Side-chain swaps in a nanobody against a Nudix hydrolase

The target was a Nudix hydrolase family protein from Bacillales.

Target sequence: MEFWQGASAVCVNDQRQLLMVKQGTPEEVKTWALPGGGKNKDETIEECCVREVWEETGYIARAIRELHVKHTQIEPFRVQVHYILIEIVGGNINIQDPDDLLSEWNG

Starting nanobody, numbered sequentially along the chain: QVQLVESGGALVQPGGSLRLSCAASGFTVRLAILRWYRQAPGKEREWVAGMMGRSGLISYEDSVKGRFTISRDDARNTVYLQMNSLKPEDTAVYYCNVIYRREYWGQGTQVTVSS

All structures, and every gain or loss in binding, were computed predictions that no experiment checked.

Step 1. Gly50Ala/Arg54Lys, both in CDR2, strengthened the modelled interaction relative to the starting design. Gly50 had only grazed the target's Phe77, whereas the alanine methyl group rested against both Pro76 and Phe77. Lys54 gave up the arginine's hydrogen bond to the target's Gln23, kept the bond to the Gly36 backbone and the salt bridge to Glu56, and also paired with Glu52. Nearby, the binder's Ser59 shifted from Pro76 to Phe77, and its Leu57 lost touch with Glu2. Either closer packing or fuller charge pairing could have supplied the gain. This variant became the parent, the base for further swaps.

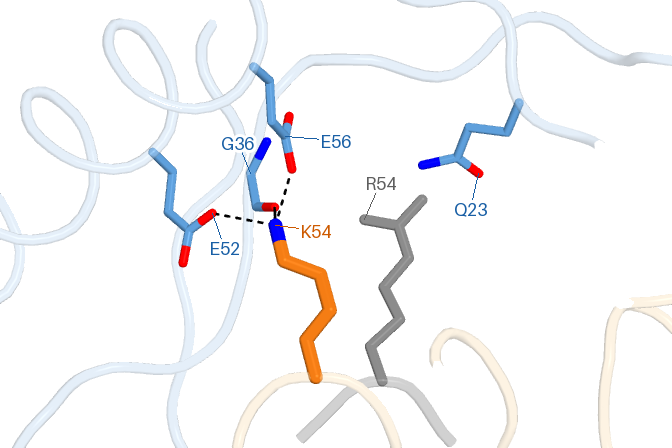
Arg54Lys beside the target's Gln23, Gly36, Glu52 and Glu56, with the old side chain in gray, the new one in orange and target residues in blue. The close-ups each come from a single predicted structure, whose polar contacts are dashed; the discussion ignores those that don't recur across predictions.

Step 2. Phe27Tyr/Ile33Ser, in CDR1, underperformed the parent in silico and was dropped. Phe27 had made only glancing contact with the target's Glu28, while Ile33 had packed against the target's Ile74. The variant could not be placed reliably, so its contacts were unknown. A small polar serine would be a poor partner for isoleucine, which made lost hydrophobic packing a plausible but unproven cause.

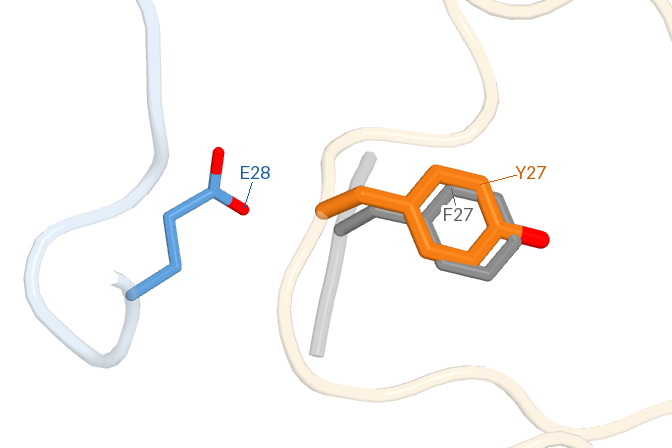
Phe27Tyr near the target's Glu28.

Step 3. With Ser55Ile/Ser59Tyr in CDR2, the modelled interaction became much weaker, and the parent was retained. Ser55 had hydrogen-bonded to and leaned on the target's Trp4, and Ser59 had lain against Glu2 and Phe77. No dependable binding geometry emerged for the variant. Both replacements were bulkier than serine, so crowding at either site may have been responsible.

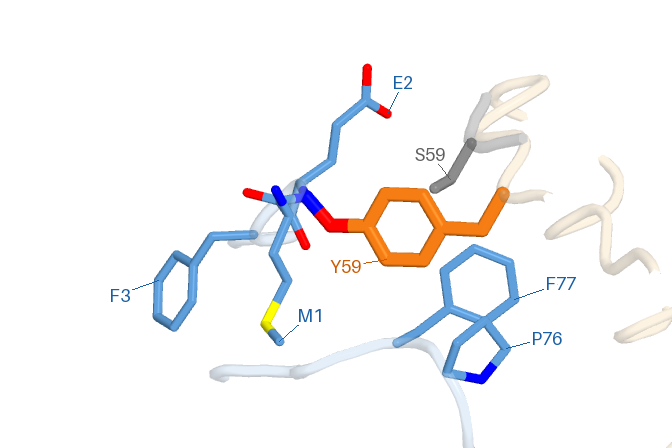
Ser59Tyr among the target's Glu2, Pro76 and Phe77.

Step 4. Arg35His/Ser55Glu/Ile99Leu underperformed by a wide margin in silico and was discarded. In the parent, Arg35 of CDR1 donated a hydrogen bond to the backbone of the target's Glu75, Ser55 bonded to Trp4, and Ile99 of CDR3 brushed Ile74. The variant's placement was uncertain. Histidine may have been too short to replace arginine, and the new glutamate may have been unwelcome on a target with several acidic groups near CDR2.

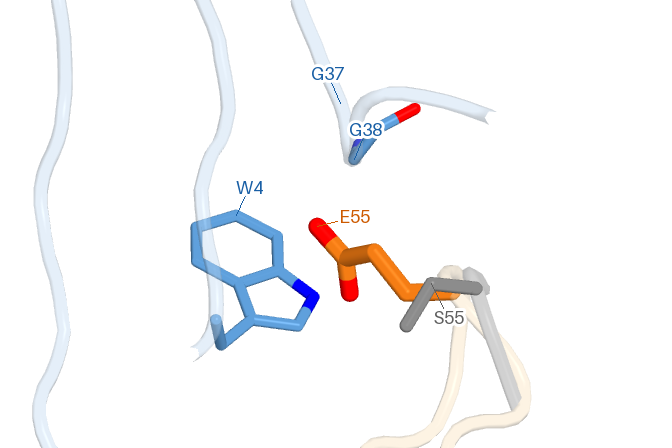
Ser55Glu near the target's Trp4, Gly37 and Gly38, with the variant laid onto the parent's pose.

Step 5. Leu31Tyr/Ile99Val outperformed the parent in silico and replaced it. In CDR1, Leu31 had packed against the target's Gln23; the larger tyrosine kept that contact and extended to the target's Asp99 and Leu101. In CDR3, Val99 settled against the target's Ile74, which the isoleucine had hardly reached, and the binder's Tyr100 gained a hydrogen bond to Gln23. Broader aromatic coverage and a better-seated CDR3 were both reasonable explanations, though neither swap was tried alone.

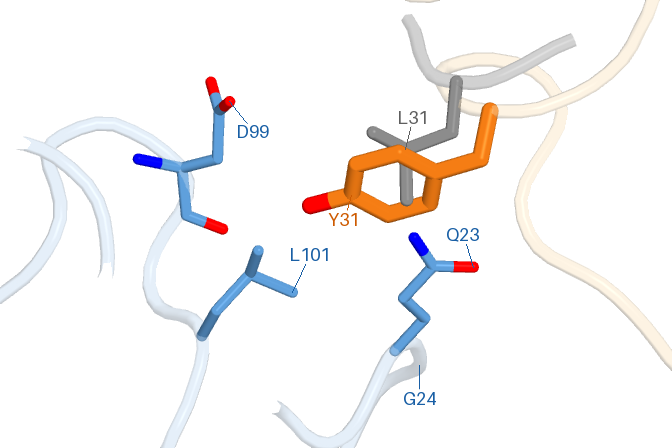
Leu31Tyr with the target's Gln23, Gly24, Asp99 and Leu101.

Step 6. Gly53Pro, by itself, made the modelled interaction stronger and was carried forward. Neither residue at this CDR2 position touched the target consistently, so the effect appeared to be indirect. The binder's Lys54 hydrogen bond to the Gly36 backbone reappeared, Ser59 gained a bond to the target's Glu2, and Ser55 lost its bond to Trp4. Proline restricts a backbone that glycine leaves flexible, and it may have held the loop in a shape suited to the target.

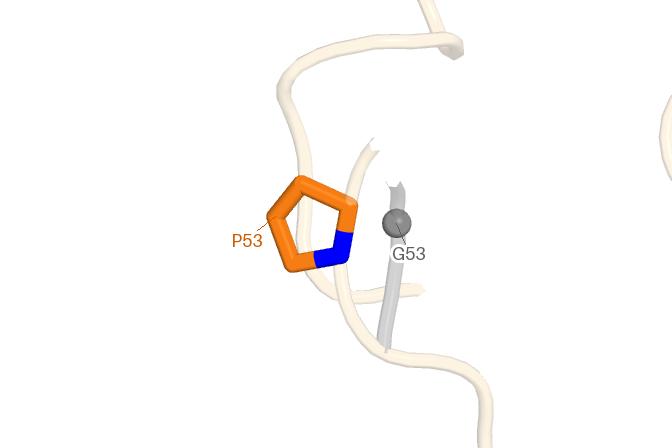
Gly53Pro, with no target residue close enough to be drawn.

Step 7. Leu57Arg/Arg101Gln left the modelled interaction about the same, so the parent stayed. In CDR2, Leu57 had packed against the target's Glu2, Trp4 and Phe77; arginine exchanged this for a salt bridge to Glu2 and a hydrogen bond to the Phe3 backbone. In CDR3, Arg101 had bonded to the backbone of the target's Trp32, whereas glutamine merely skimmed Thr31. The backbone of the binder's Gly26 also gained a bond to the target's Glu28. The new polar contacts seemed roughly to offset what was surrendered.

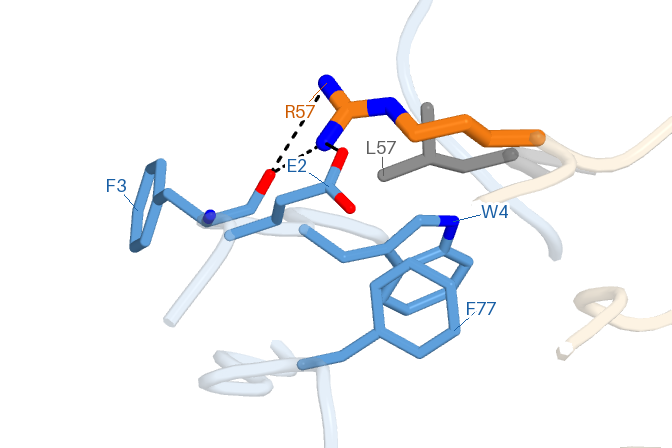
Leu57Arg beside the target's Glu2, Phe3, Trp4 and Phe77.

Step 8. Leu57Tyr/Tyr100Asn performed on a par with the parent in silico and was not adopted. Tyr57 preserved the packing on the target's Trp4 and Phe77 and added a hydrogen bond to Glu2. Asn100, however, made no lasting contact, where the longer tyrosine had bonded to the target's Gln23 and Thr31. A gain in CDR2 may have cancelled a loss in CDR3, or neither swap may have mattered much.

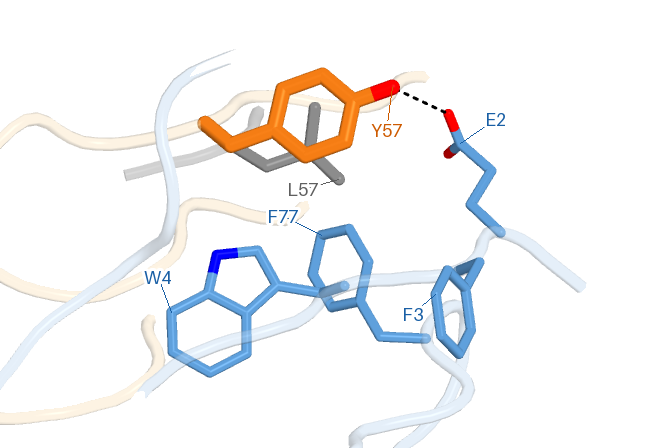
Leu57Tyr beside the target's Glu2, Trp4 and Phe77.

Step 9. After Arg102Gly, the modelled interaction was essentially unchanged, and the parent was kept. This CDR3 position had no persistent contact with the target before or after, so its long, charged side chain appeared dispensable. The binder's Ser59 lost its hydrogen bond to the target's Glu2 without evident cost, suggesting that this bond contributed little.

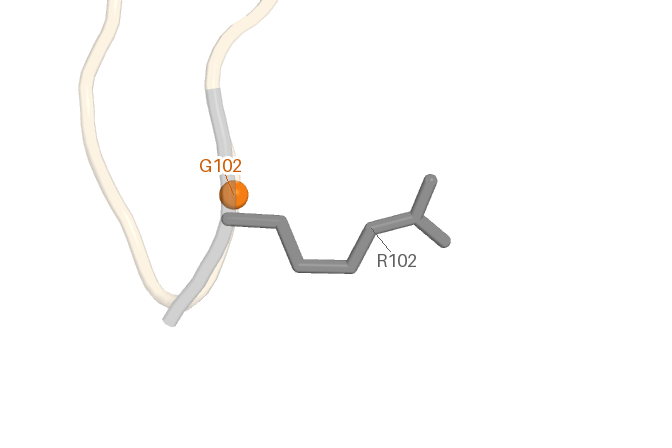
Arg102Gly, with no target residue near enough to be shown.

Step 10. Ala50Leu/Lys54Arg/Leu57Ile greatly weakened the modelled interaction and was set aside. All the swaps fell in CDR2, where Ala50 had fitted against the target's Pro76 and Phe77, Lys54 had engaged Gly36, Glu52 and Glu56, and Leu57 had covered Glu2, Trp4 and Phe77. The variant had no trustworthy pose. Arg54 had been accommodated in the starting design, so suspicion fell more on leucine overfilling position 50, or on isoleucine's branching close to the backbone at 57.

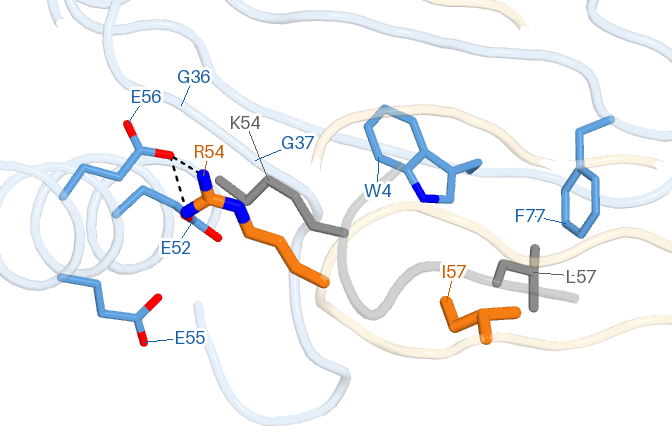
Lys54Arg and Leu57Ile with the target's Trp4, Gly36, Glu52, Glu56 and Phe77.

Step 11. Lys54Arg/Ser59Asn/Tyr100Val fell far short of the parent in silico and was not kept. Arg54 retained the salt bridges to the target's Glu52 and Glu56 and packed on the latter, but lost the bond to the Gly36 backbone. Asn59 still bonded to Glu2 and touched Phe77, with added packing on Glu2 and Pro76. Val100 lost the tyrosine's bonds to Gln23 and Thr31, and the binder's Arg101 let go of the Trp32 backbone. Similar CDR3 losses had been tolerated separately in steps 7 and 8, so the contacts did not readily explain so large a drop.

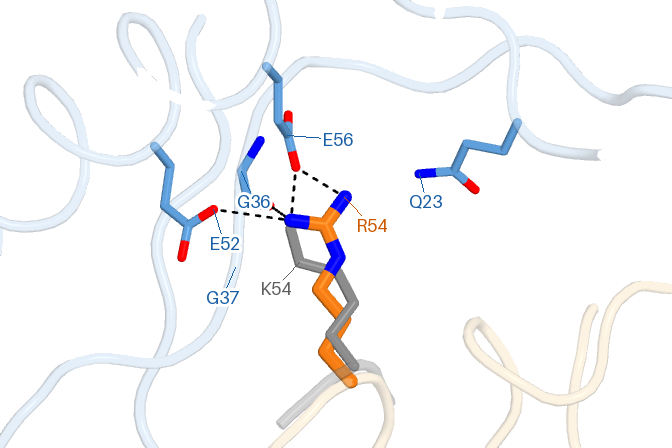
Lys54Arg near the target's Gly36, Glu52 and Glu56.

Step 12. The modelled interaction grew weaker with Tyr31Asn/Arg101Tyr, leaving the parent in place. Asn31 still packed on the target's Gln23, though with a smaller side chain, while Tyr101 lost the arginine's bond to the Trp32 backbone and found no steady substitute. Farther away, the binder's Lys54 parted from Glu52 and its Ser59 lost the bond to Glu2. These scattered losses suggested a shift in the overall fit that could not be assigned to either swap.

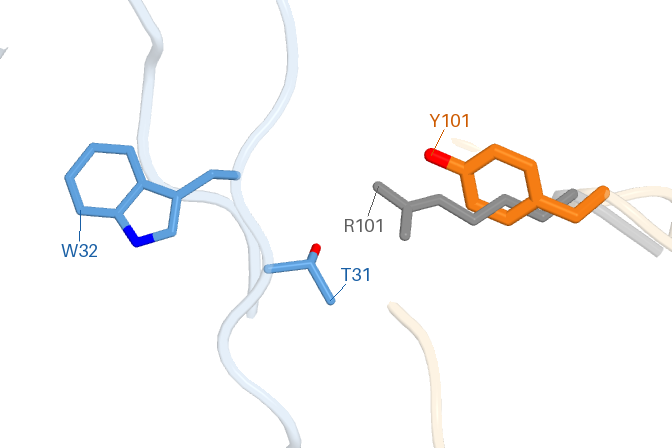
Arg101Tyr beside the target's Thr31 and Trp32.

Step 13. Arg35Val alone made the modelled interaction far weaker and was rejected. The arginine had hydrogen-bonded to the backbone of the target's Glu75, which the short, nonpolar valine scarcely touched. Tyr37, in the binder's framework, also lost its hydrogen bond to Glu75. Arg35 therefore appeared to secure this target loop, both directly and by supporting a neighbouring contact.

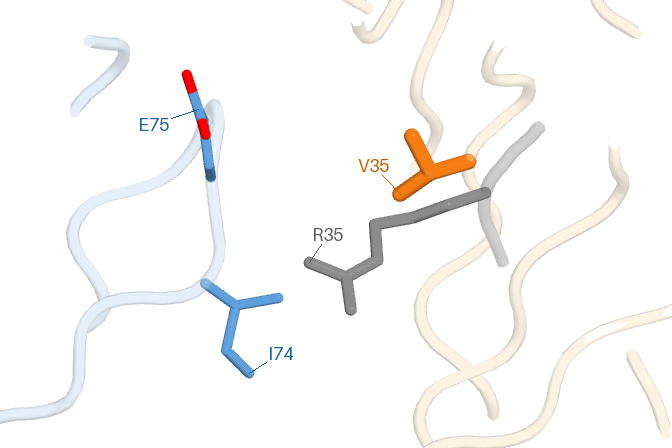
Arg35Val near the target's Ile74 and Glu75.

Step 14. Arg35His/Ser59Leu underperformed heavily in silico, and the parent again stood. The swaps replaced the binder residues that had bonded to the target's Glu75 backbone and to Glu2, and no credible pose was obtained. In light of step 13, losing arginine's reach may have been enough. Leucine could also have crowded the site beside the target's Phe77, since every enlargement of Ser59 had accompanied a large predicted loss, though always with other swaps.

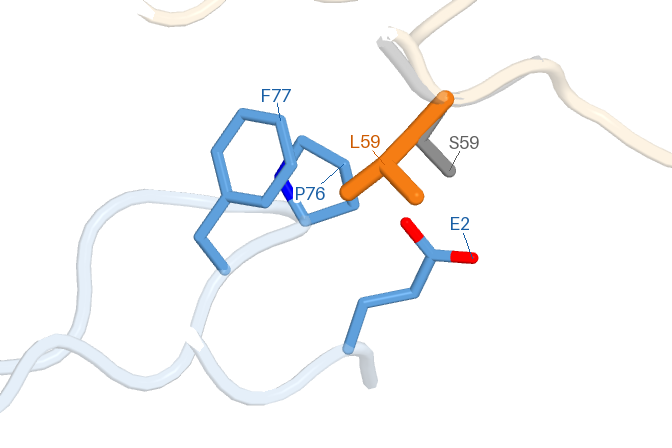
Ser59Leu near the target's Glu2, Pro76 and Phe77, with the variant laid onto the parent's pose.

Step 15. Phe27Trp/Lys54Glu gave a weaker modelled interaction and was not carried forward. Trp27, like the phenylalanine, only brushed the target's Glu28. Glu54 lost the lysine's salt bridges to Glu52 and Glu56 and its bond to the Gly36 backbone. The binder's Ser55 regained its bond to Trp4, while Ser59 lost its bond to Glu2. Charge reversal was the likelier cause, because a carboxylate would be repelled by the target's glutamates.

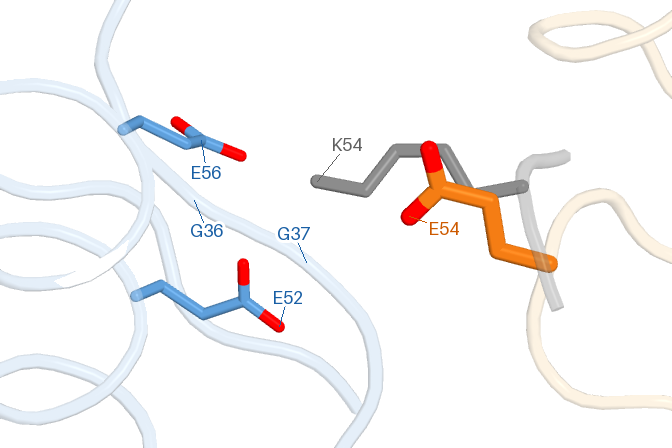
Lys54Glu near the target's Gly36, Glu52 and Glu56.

Step 16. Phe27Ile/Ala50Gly/Gly56Thr outperformed the parent in silico and took its place. Ile27 lost the faint contact with the target's Glu28, and Gly50 gave up alanine's packing on Pro76 and Phe77, only grazing the latter. Thr56, in CDR2, formed a hydrogen bond to the target's Trp4 where glycine had made no steady contact. The binder's Lys54 and Ser59 lost their bonds to Gly36 and Glu2, respectively. The threonine hydroxyl offered the most visible explanation, but was not tested alone. The result also suggested that the methyl group added in step 1 was not essential.

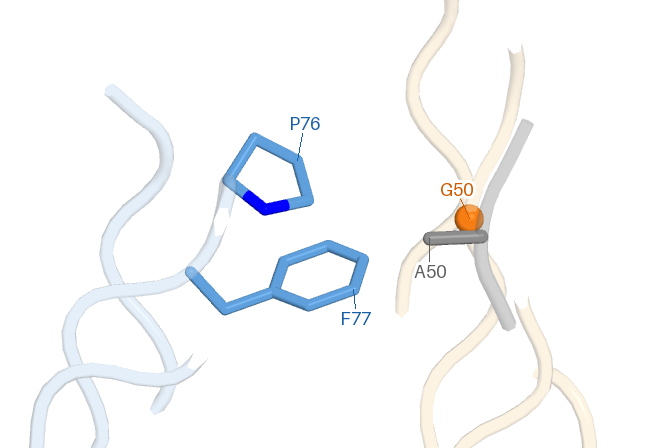
Ala50Gly beside the target's Pro76 and Phe77.

The design from step 16 was the best overall, carrying Phe27Ile/Leu31Tyr/Gly53Pro/Arg54Lys/Gly56Thr/Ile99Val relative to the start. It far outperformed the starting design in silico, although its interface was predicted with only moderate confidence.

Final sequence: QVQLVESGGALVQPGGSLRLSCAASGITVRYAILRWYRQAPGKEREWVAGMMPKSTLISYEDSVKGRFTISRDDARNTVYLQMNSLKPEDTAVYYCNVVYRREYWGQGTQVTVSS

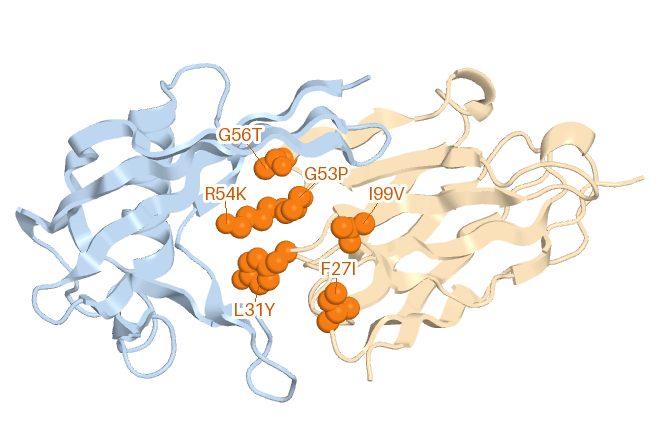
The final complex, with the target in pale blue, the binder in pale orange and the side chains that differ from the start as orange spheres.

The predictions favored a binder that gripped the target's Ile74 to Phe77 segment. The binder's Arg35 and Tyr37 supplied hydrogen bonds to Glu75, Trp47 packed on Glu75 and Pro76, and nonpolar Ile33 and Val99 met Ile74. In CDR2, Met52 and Leu57 covered the target's Trp4 and Phe77, Thr56 bonded to Trp4, and positively charged Lys54 paired with Glu52 and Glu56. Proline at 53 helped, probably by shaping the loop. The binder's Tyr31 and Tyr100 met the target's Gln23 and Arg101 reached the Trp32 backbone, though positions 57, 100 and 101 tolerated some paired swaps and Arg102 was dispensable.

The clearest thing to avoid was shortening the binder's Arg35. On less direct evidence from combined swaps, the predictions also favored keeping position 50 as small as glycine or alanine, retaining serine at 55 and 59, leaving 33 hydrophobic, and keeping negative charge away from 54.